# Sequence variants of a minibinder against a Pseudomonas helix-turn-helix transcriptional regulator

Target, a helix-turn-helix transcriptional regulator from Pseudomonas: MKSIRANQPWRGELWLGTDFALFKGLTGHASPHRHYAHQCLSVLLAGEPGPWQWTESMQAHAVEVSDAEVLAVYAEPSSIEIASLRAIAEADHSSLAALARTVQSIRRQPLPERLQAVLRQMDDHLLEKLSAAELARHVHTSVSHLQRLFDSQLGVSIRRMVLWRRLRLALMLAMQGSSLTEAAHAAGFADSAHLSRTLRSMFGISGRQNLRHLHLRLLPAHHPGGTAGVAPGACLPGA

Starting design, a 73-residue minibinder: SMTPEERKEYKKEVKRRQKELAKRLQKWIDEKGDEDPSLARQAEAFIKILENGNLEGVPELLRIIEHKANKLE

Here is the predicted structure of the unmutated complex.
């Protein structure tokens, strides 16, 4: 590896919701990259957000400086559109909890019933070997038709949606006391290195050493038409 | 919003379901775990979490584990 990951890991708080993540802390290695999540990011100056920068899913970008304090919102592209993240500039930034409530209040994209059924099958079978072929079999359609449906309606790959959901599951398990290796295996990752590469792929947060410097919190899922339980967050034990 | 008594009963029910699921997964391991060692390790990880963890704040994790147990049976 030519780039130096050991110079500066990302360090701070990472809060993971069902379809978004929040980061507050210091940036690590800053080189051009791209990641799955939509992102809006602001460099904090004396704790106050500066200008917001919006980056669409898989758009090439770079964080210009290492060791800068930032506030970032990452959004699952199939659920939250980049345009909806414009609301973050107007949000209450006094705490990550307040910011989380703003993101939770953003209206999610309404999806056709057929696609909703596909996503339910994805969630129900998340812990199994789940590929486009297996998912197509569960909903009785061809792989090519399913992939076209995802491309035309969501604009994202099935594989990346599965990986986001598995990443959240792995972190839920780790916060309940499993080692990162055990949590990775239980969530369908090959090992903790695979989990770390997925974190980078989703959010651009580098390497497995970043897991040691991240204070992780899990945000509960919210219920349509009902109140979600509010659970206190817990830091992820060190790897 | 829940009263303190309702929250206490919810916590008890979650713990009861955690114990029940752990027993179901252990039974599967005992009967069929040798046939799929990777799946047995996954089930063992879930049992550890169910026995040692507190899932009252993460009901979707409890549902996911329950769905997995149903599919194994």
């Amino acid at each position: 590896m030519k780039s130096i990951r050991a110079n500066q890991p990302w360090r701070g708080e990472l809060w993971l919701g069902t379809d978004f993540a929040l980061f507050k802390g210091l940036t690590g290695h800053a080189s051009p990259h791209r990641h799955y999540a939509h992102q809006c990011l602001s460099v904090l100056l004396a704790g106050e957000p500066g200008p917001w920068q919006w980056t669409e899913s898989m758009q090439a970008h770079a964080v210009e400086v290492s060791d800068a304090e930032v506030l970032a919102v990452y959004a699952e592209p199939s659920s939250i559109e980049i345009a909806s993240l414009r609301a973050i500039a107007e949000a209450d930034h006094s705490s990550l909890a307040a910011l989380a409530r703003t993101v939770q209040s953003i209206r999610r994209q309404p999806l056709p019933e057929r696609l909703q059924a596909v996503l339910r099958q994805m969630d129900d079978h998340l812990l199994e070997k789940l590929s486009a072929a297996e998912l197509a079999r569960h909903v009785h359609t061809s792989v090519s038709h399913l992939q076209r449906l995802f491309d035309s309606q969501l604009g994202v790959s099935i594989r990346r949606m599965v990986l986001w959901r598995r990443l959240r599951l792995a972190l839920m398990l780790a916060m309940q006391g499993s080692s990162l290796t055990e949590a990775a295996h239980a969530a369908g990752f090959a090992d903790s290195a695979h989990l770390s590469r997925t974190l980078r792929s989703m959010f651009g947060i580098s390497g497995r050493q970043n897991l040691r410097h991240l204070h992780l919190r899990l945000l509960p899922a919210h219920h349509p038409g009902g109140t979600a339980g509010v659970a206190p967050g817990a830091c992820l034990p060190g790897a | 919003s829940m009263t303190p008594e309702e929250r206490k009963e919810y916590k008890k029910e979650v713990k009861r379901r955690q114990k029940e699921l752990a027993k179901r997964l252990q039974k599967w391991i005992d009967e069929k775990g040798d046939e799929d060692p990777s799946l047995a390790r996954q089930a063992e990880a879930f049992i550890k979490i169910l026995e040692n963890g507190n899932l009252e704040g993460v009901p979707e994790l409890l549902r996911i584990i329950e769905h997995k147990a149903n599919k194994l049976e």

The site on the target was largely helical. It included nonpolar side chains (L127, L169, M172, L173 and A186), charged ones (D124, E128, R168 and E182) and polar ones (H125, Q176, S178 and H185). All structures and outcomes below reflect a computational model's assessment of the interface, and none was measured in the laboratory.

Each candidate was made from, and compared with, the best design up to that point, called the parent. Mutations always refer to the binder, and target residues are identified as such.

## 1. L55Y and E60L

The combination of L55Y, in a loop, and E60L, in helix 3, was predicted to impair binding. The first mutation put an aromatic ring in place of a leucine, and the second removed a negative charge. The model could not place either the starting design or this candidate reliably on the target, so no contacts could explain the difference. The starting design remained the parent.

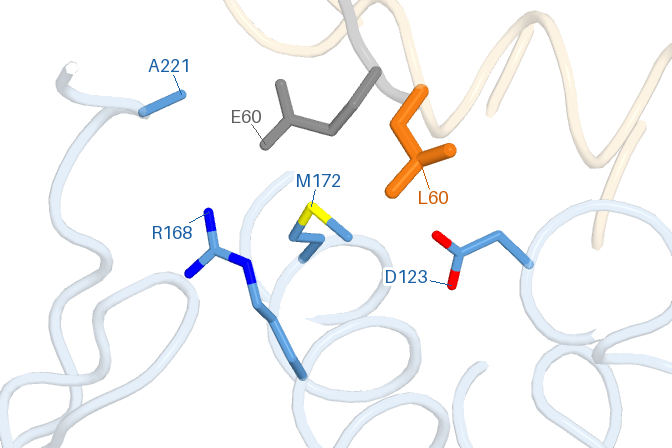
E60L is shown with target D123, R168, M172 and A221, with the old side chain in gray, the new one in orange and target residues in blue. Throughout, dashed lines are the polar contacts of just the one model drawn; only those that persist from model to model count as bonds in the text.

## 2. A45V

With A45V in helix 2, the design was more likely to bind, by the model. The parent had lacked a well-defined binding position, whereas the new valine rested against target E182 and A186. Its two additional methyl groups probably filled space that alanine could not reach and helped seat the helix. This candidate became the parent.

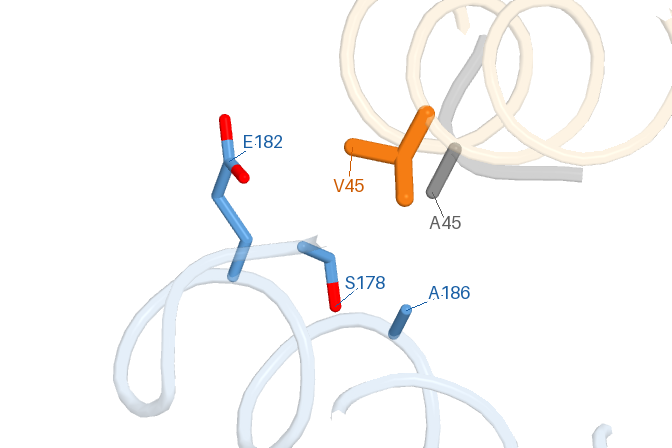
A45V is shown with target S178, E182 and A186.

## 3. E60Y

E60Y in helix 3 left predicted binding about the same. The glutamate had formed a salt bridge with target R168 and lain against target M172. Tyrosine kept the methionine contact and met target D123 in place of the arginine. The salt bridge therefore appeared replaceable, perhaps because the ring's packing made up for it. The mutation was not kept.

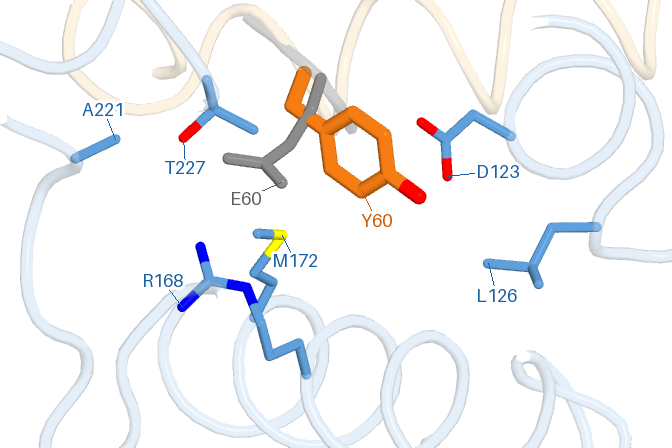
E60Y is shown among target D123, L126, R168, M172, A221 and T227.

## 4. Q42F and H67R

Pairing Q42F in helix 2 with H67R in helix 3 made no appreciable difference to predicted binding. Phenylalanine gave up the glutamine's hydrogen bond to the backbone of target A186 but lay against both target H185 and A186. At position 67, histidine had touched target D124 and H125, while arginine contacted only D124 and formed a salt bridge with it.

The binder also shifted, and its R63 lost a salt bridge to the same aspartate. One ion pair thus replaced another, which may help explain the lack of a net gain. The parent was retained.

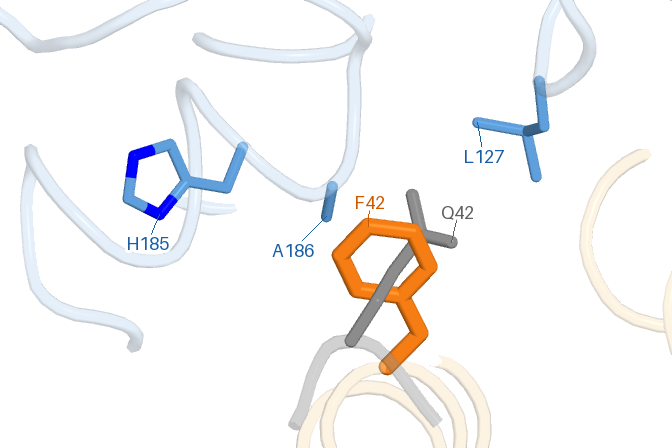
Q42F is shown with target L127, H185 and A186.

## 5. V45R and G57D

V45R in helix 2, together with G57D in the loop before helix 3, was predicted to impair binding severely. In the parent, V45 had sat against target E182 and A186, and G57 had made no persistent contact. The candidate could no longer be placed with confidence. A long, charged arginine may not have fitted where valine did, even with a target glutamate nearby, although this pair alone could not separate the two mutations. The candidate was discarded.

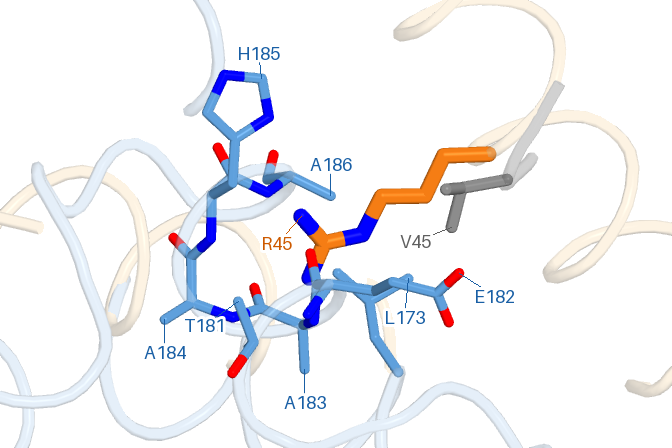
V45R is shown with the variant laid onto the parent's pose, near target L173, E182, H185 and A186.

## 6. G57D

G57D alone was predicted to improve binding greatly. The contacts did not explain this: neither glycine nor aspartate engaged the target steadily, and binder I49 lost its contact with target L173. Aspartate may have restrained a flexible loop or supplied a favorable negative charge near the start of helix 3. The result also pointed to V45R as the damaging mutation in candidate 5. The new parent carried A45V and G57D.

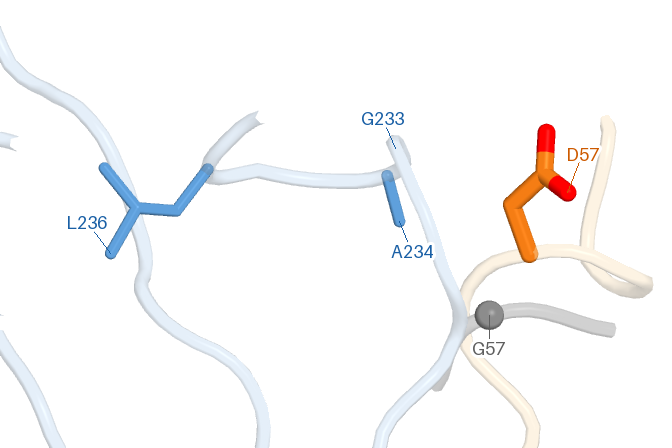
G57D is shown with target G233, A234 and L236.

## 7. E60K and K71Q

Two mutations in helix 3, E60K and K71Q, made the design far less likely to bind, by the model. Lysine at position 60 lost the salt bridge to target R168 and the contact with target M172, pairing with target D123 instead. Glutamine at position 71 touched target E128, as lysine had. Elsewhere, binder I49 regained target L173, and binder R41 parted from target H185.

Since tyrosine had been tolerated at position 60, the missing salt bridge seemed an insufficient cause. A positive charge near target R168 or the lost methionine contact may have mattered more, but a contribution from K71Q could not be excluded. Neither mutation was kept.

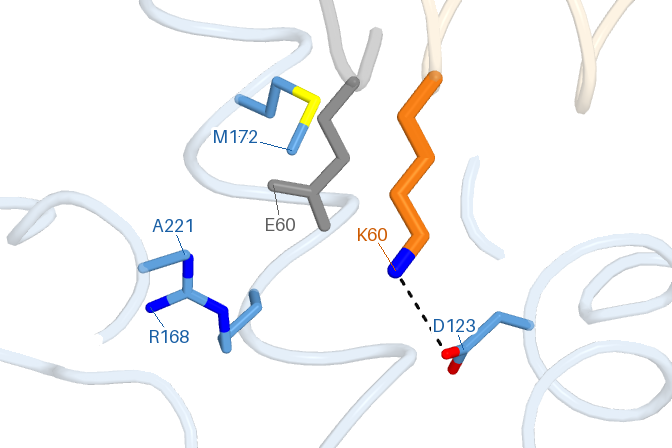
E60K is shown with target D123, R168, M172 and A221.

## 8. I49V and I64T

Predicted binding was essentially unchanged by I49V in helix 2 and I64T in helix 3. Valine kept the isoleucine's contact with target Q176 and added target L173. The smaller, more polar threonine at position 64 stayed against target L169 but lost target L127. Binder K48 gained a contact with target S178, while binder S38 lost a backbone hydrogen bond to target H185 and binder F46 separated from target A186. These gains and losses may have offset one another, and the parent stayed in place.

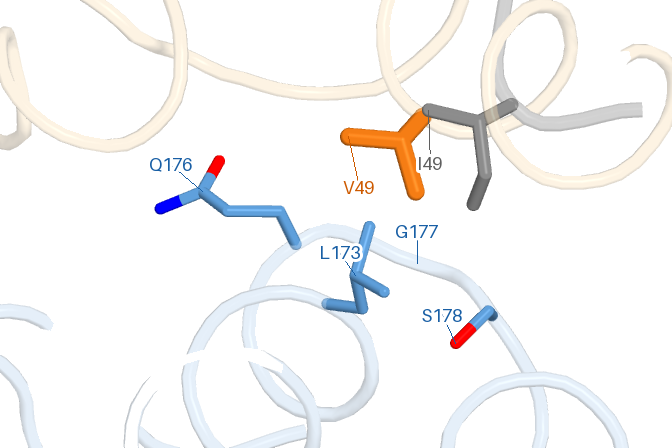
I49V is shown with target L173, Q176, G177 and S178.

## 9. D57E

The loop mutation D57E was about neutral for predicted binding. Like aspartate, glutamate made no lasting contact with the target. Their equivalence suggested that the advantage over glycine came from a shared property, such as negative charge or reduced backbone freedom, and depended little on side-chain length. D57 was retained.

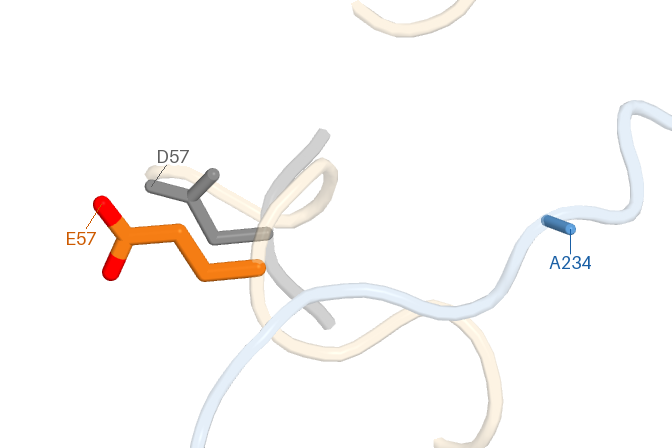
D57E is shown with target A234.

## 10. N54Q

With N54Q in the same loop, the design was about as likely to bind as its parent, by the model. Both residues made a backbone hydrogen bond to target Q176. A bond involving the main chain can plausibly survive the lengthening of an amide side chain by one carbon. The mutation was not carried forward.

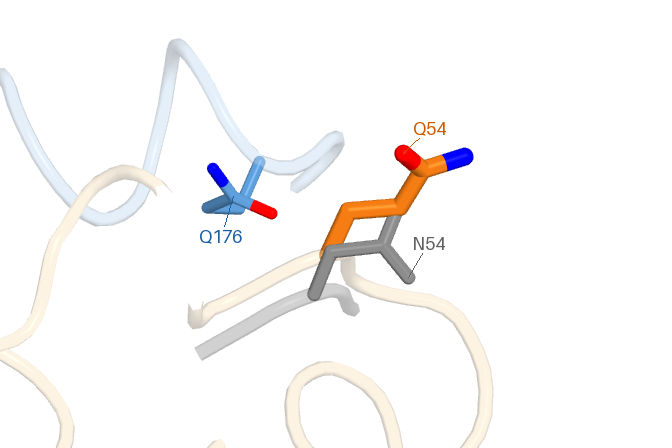
N54Q is shown with target Q176.

## 11. I49V and H67N

I49V in helix 2, this time with H67N in helix 3, was predicted to improve binding. Valine again touched target L173 as well as Q176. Histidine had lain against target D124 and hydrogen-bonded to its backbone, whereas asparagine only grazed it. Binder K71 now bonded to that backbone and formed a salt bridge with target E128. Contacts were lost between binder F46 and target A186, and between binder I64 and target L127.

A smaller residue at position 67 may have made room for K71. Neither mutation was tested alone, however, so the gain belonged to the pair. Both joined A45V and G57D in the new parent.

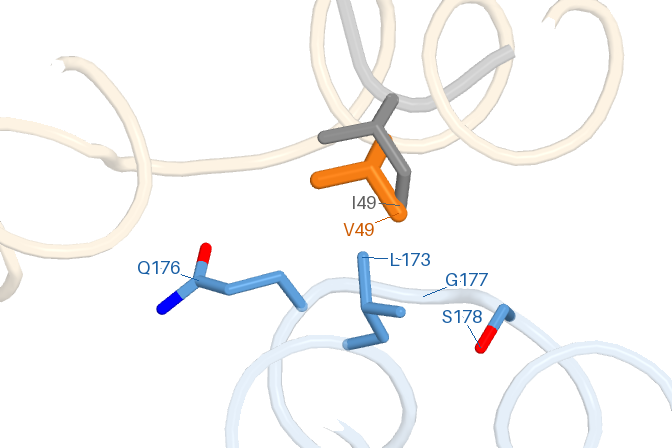
I49V is shown beside target L173, Q176, G177 and S178.

## 12. L55Q

The model judged the loop mutant L55Q far less likely to bind. Leucine had rested against target Q176, and glutamine kept that contact while adding a hydrogen bond, so the contacts did not account for the loss. The nonpolar leucine may have helped hold the loop against the binder's own helices, and a partly buried amide can cost more in lost hydration than a hydrogen bond repays. L55 was retained.

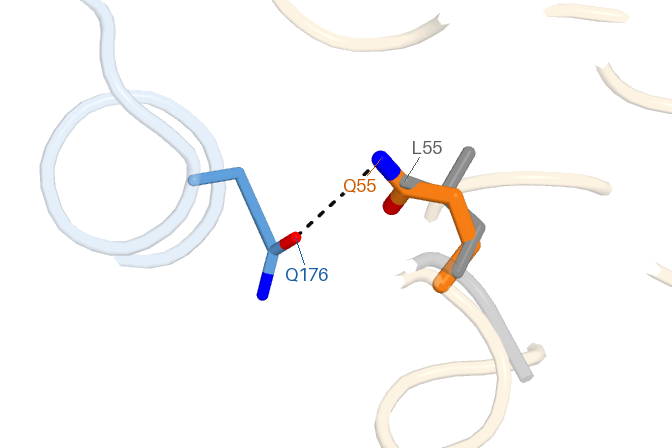
L55Q is shown with target Q176.

## 13. F46L

F46L in helix 2 had little effect on predicted binding. Phenylalanine had spanned target L127 and L173, while leucine reached only L127, and the binder shifted. Binder Q42 gained a hydrogen bond to the backbone of target L127, binder I64 regained contact with that leucine, and binder R63 formed a salt bridge with target D124. Binder K71 lost its bonds to target D124 and E128. The rearrangement appeared to exchange one set of interactions for a comparable one, and the parent was kept.

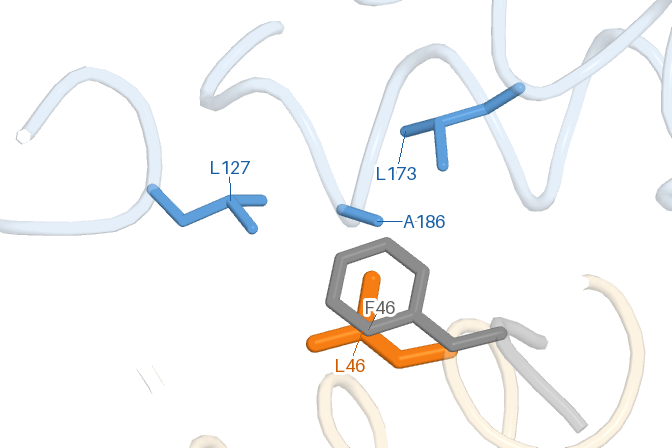
F46L is shown with target L127, L173 and A186.

## 14. M2W and G53L

M2W near the amino terminus and G53L in the loop after helix 2 were together predicted to impair binding sharply. Tryptophan reached target A231 and A234, where methionine had had no steady partner. Leucine pressed against target Q176, which glycine had only brushed.

The binder moved, and its F46, I64 and K71 gained packing with target A186, L127 and E128, respectively. However, binder N54 and L55 both lost their hold on target Q176, and binder V49 lost target L173. Leucine may have crowded the loop or disfavored a turn that needed glycine, although its effect was not separated from that of M2W. Both mutations were dropped.

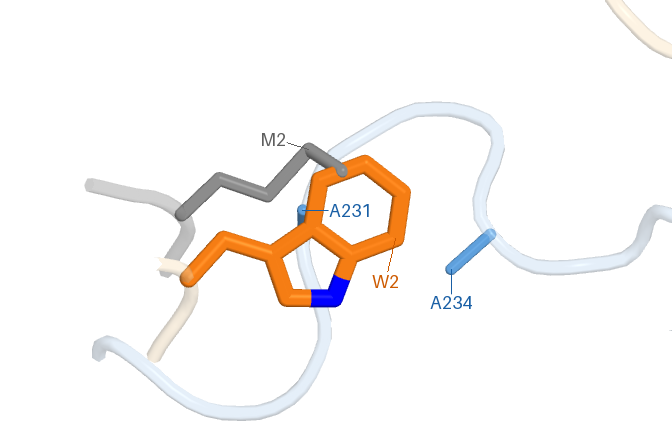
M2W is shown with target A231 and A234, with the old binder laid onto the new pose.

## 15. V58N and K68T

With V58N in the loop and K68T in helix 3, the design was less likely to bind, by the model. Asparagine still met target M172, but offered a polar amide where valine had offered hydrocarbon. The short threonine scarcely reached target L127, against which lysine had lain, and binder V49 lost target L173. Poorer coverage of the nonpolar surface was a plausible cause, though the share of each mutation was unknown. The parent was retained.

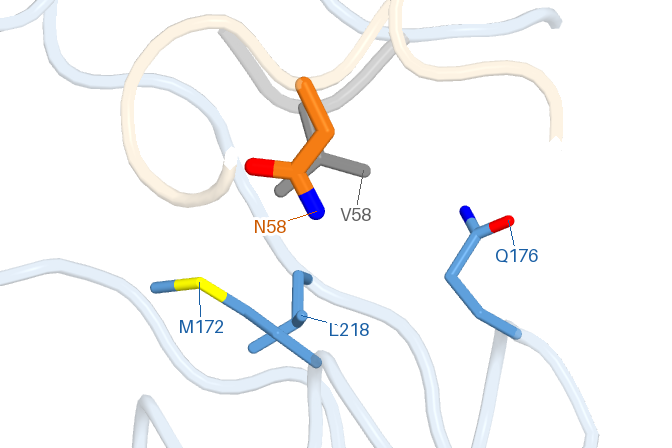
V58N is shown with target M172, Q176 and L218.

## The best design

Candidate 11 was the best overall, carrying A45V, I49V, G57D and H67N. By the model, it was far more likely to bind than the starting design, and its interface was predicted with confidence.

Final sequence: SMTPEERKEYKKEVKRRQKELAKRLQKWIDEKGDEDPSLARQAEVFIKVLENGNLEDVPELLRIIENKANKLE

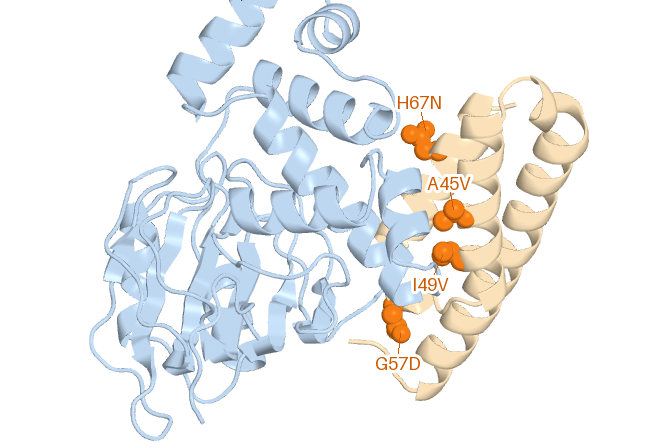
The whole final complex is shown with the target in pale blue, the binder in pale orange and the side chains that differ from the start as orange spheres.

## What the predictions favored against this target

The favored interface had a nonpolar center. Binder F46, V49, V58, L61 and I64 together covered target L127, L169, M172 and L173, helped by the long side chain of binder K68. At position 45, facing target E182 and A186, a compact valine was preferred to alanine and apparently to arginine. Position 46 accepted either phenylalanine or leucine.

In the binder's loop, the predictions favored leucine over glutamine at position 55, beside target Q176, and an acidic residue over glycine at position 57, despite its lack of steady target contact. Either asparagine or glutamine served at position 54.

Polar interactions surrounded this center. Binder K48, E60 and K71 formed salt bridges with target E182, R168 and E128, respectively, and binder Q42 and K71 hydrogen-bonded to the target backbone. Some of these could be exchanged for other contacts at little predicted cost. A small asparagine at position 67 was favored in combination with V49.

The predictions argued most directly against glutamine at position 55 and arginine at position 45. On the weaker evidence of paired mutations, they also discouraged a positive charge at position 60, bulk at position 53, and polar or shorter replacements for V58 and K68. Added hydrogen bonds and extra contacts were not, in themselves, reliable signs of better predicted binding.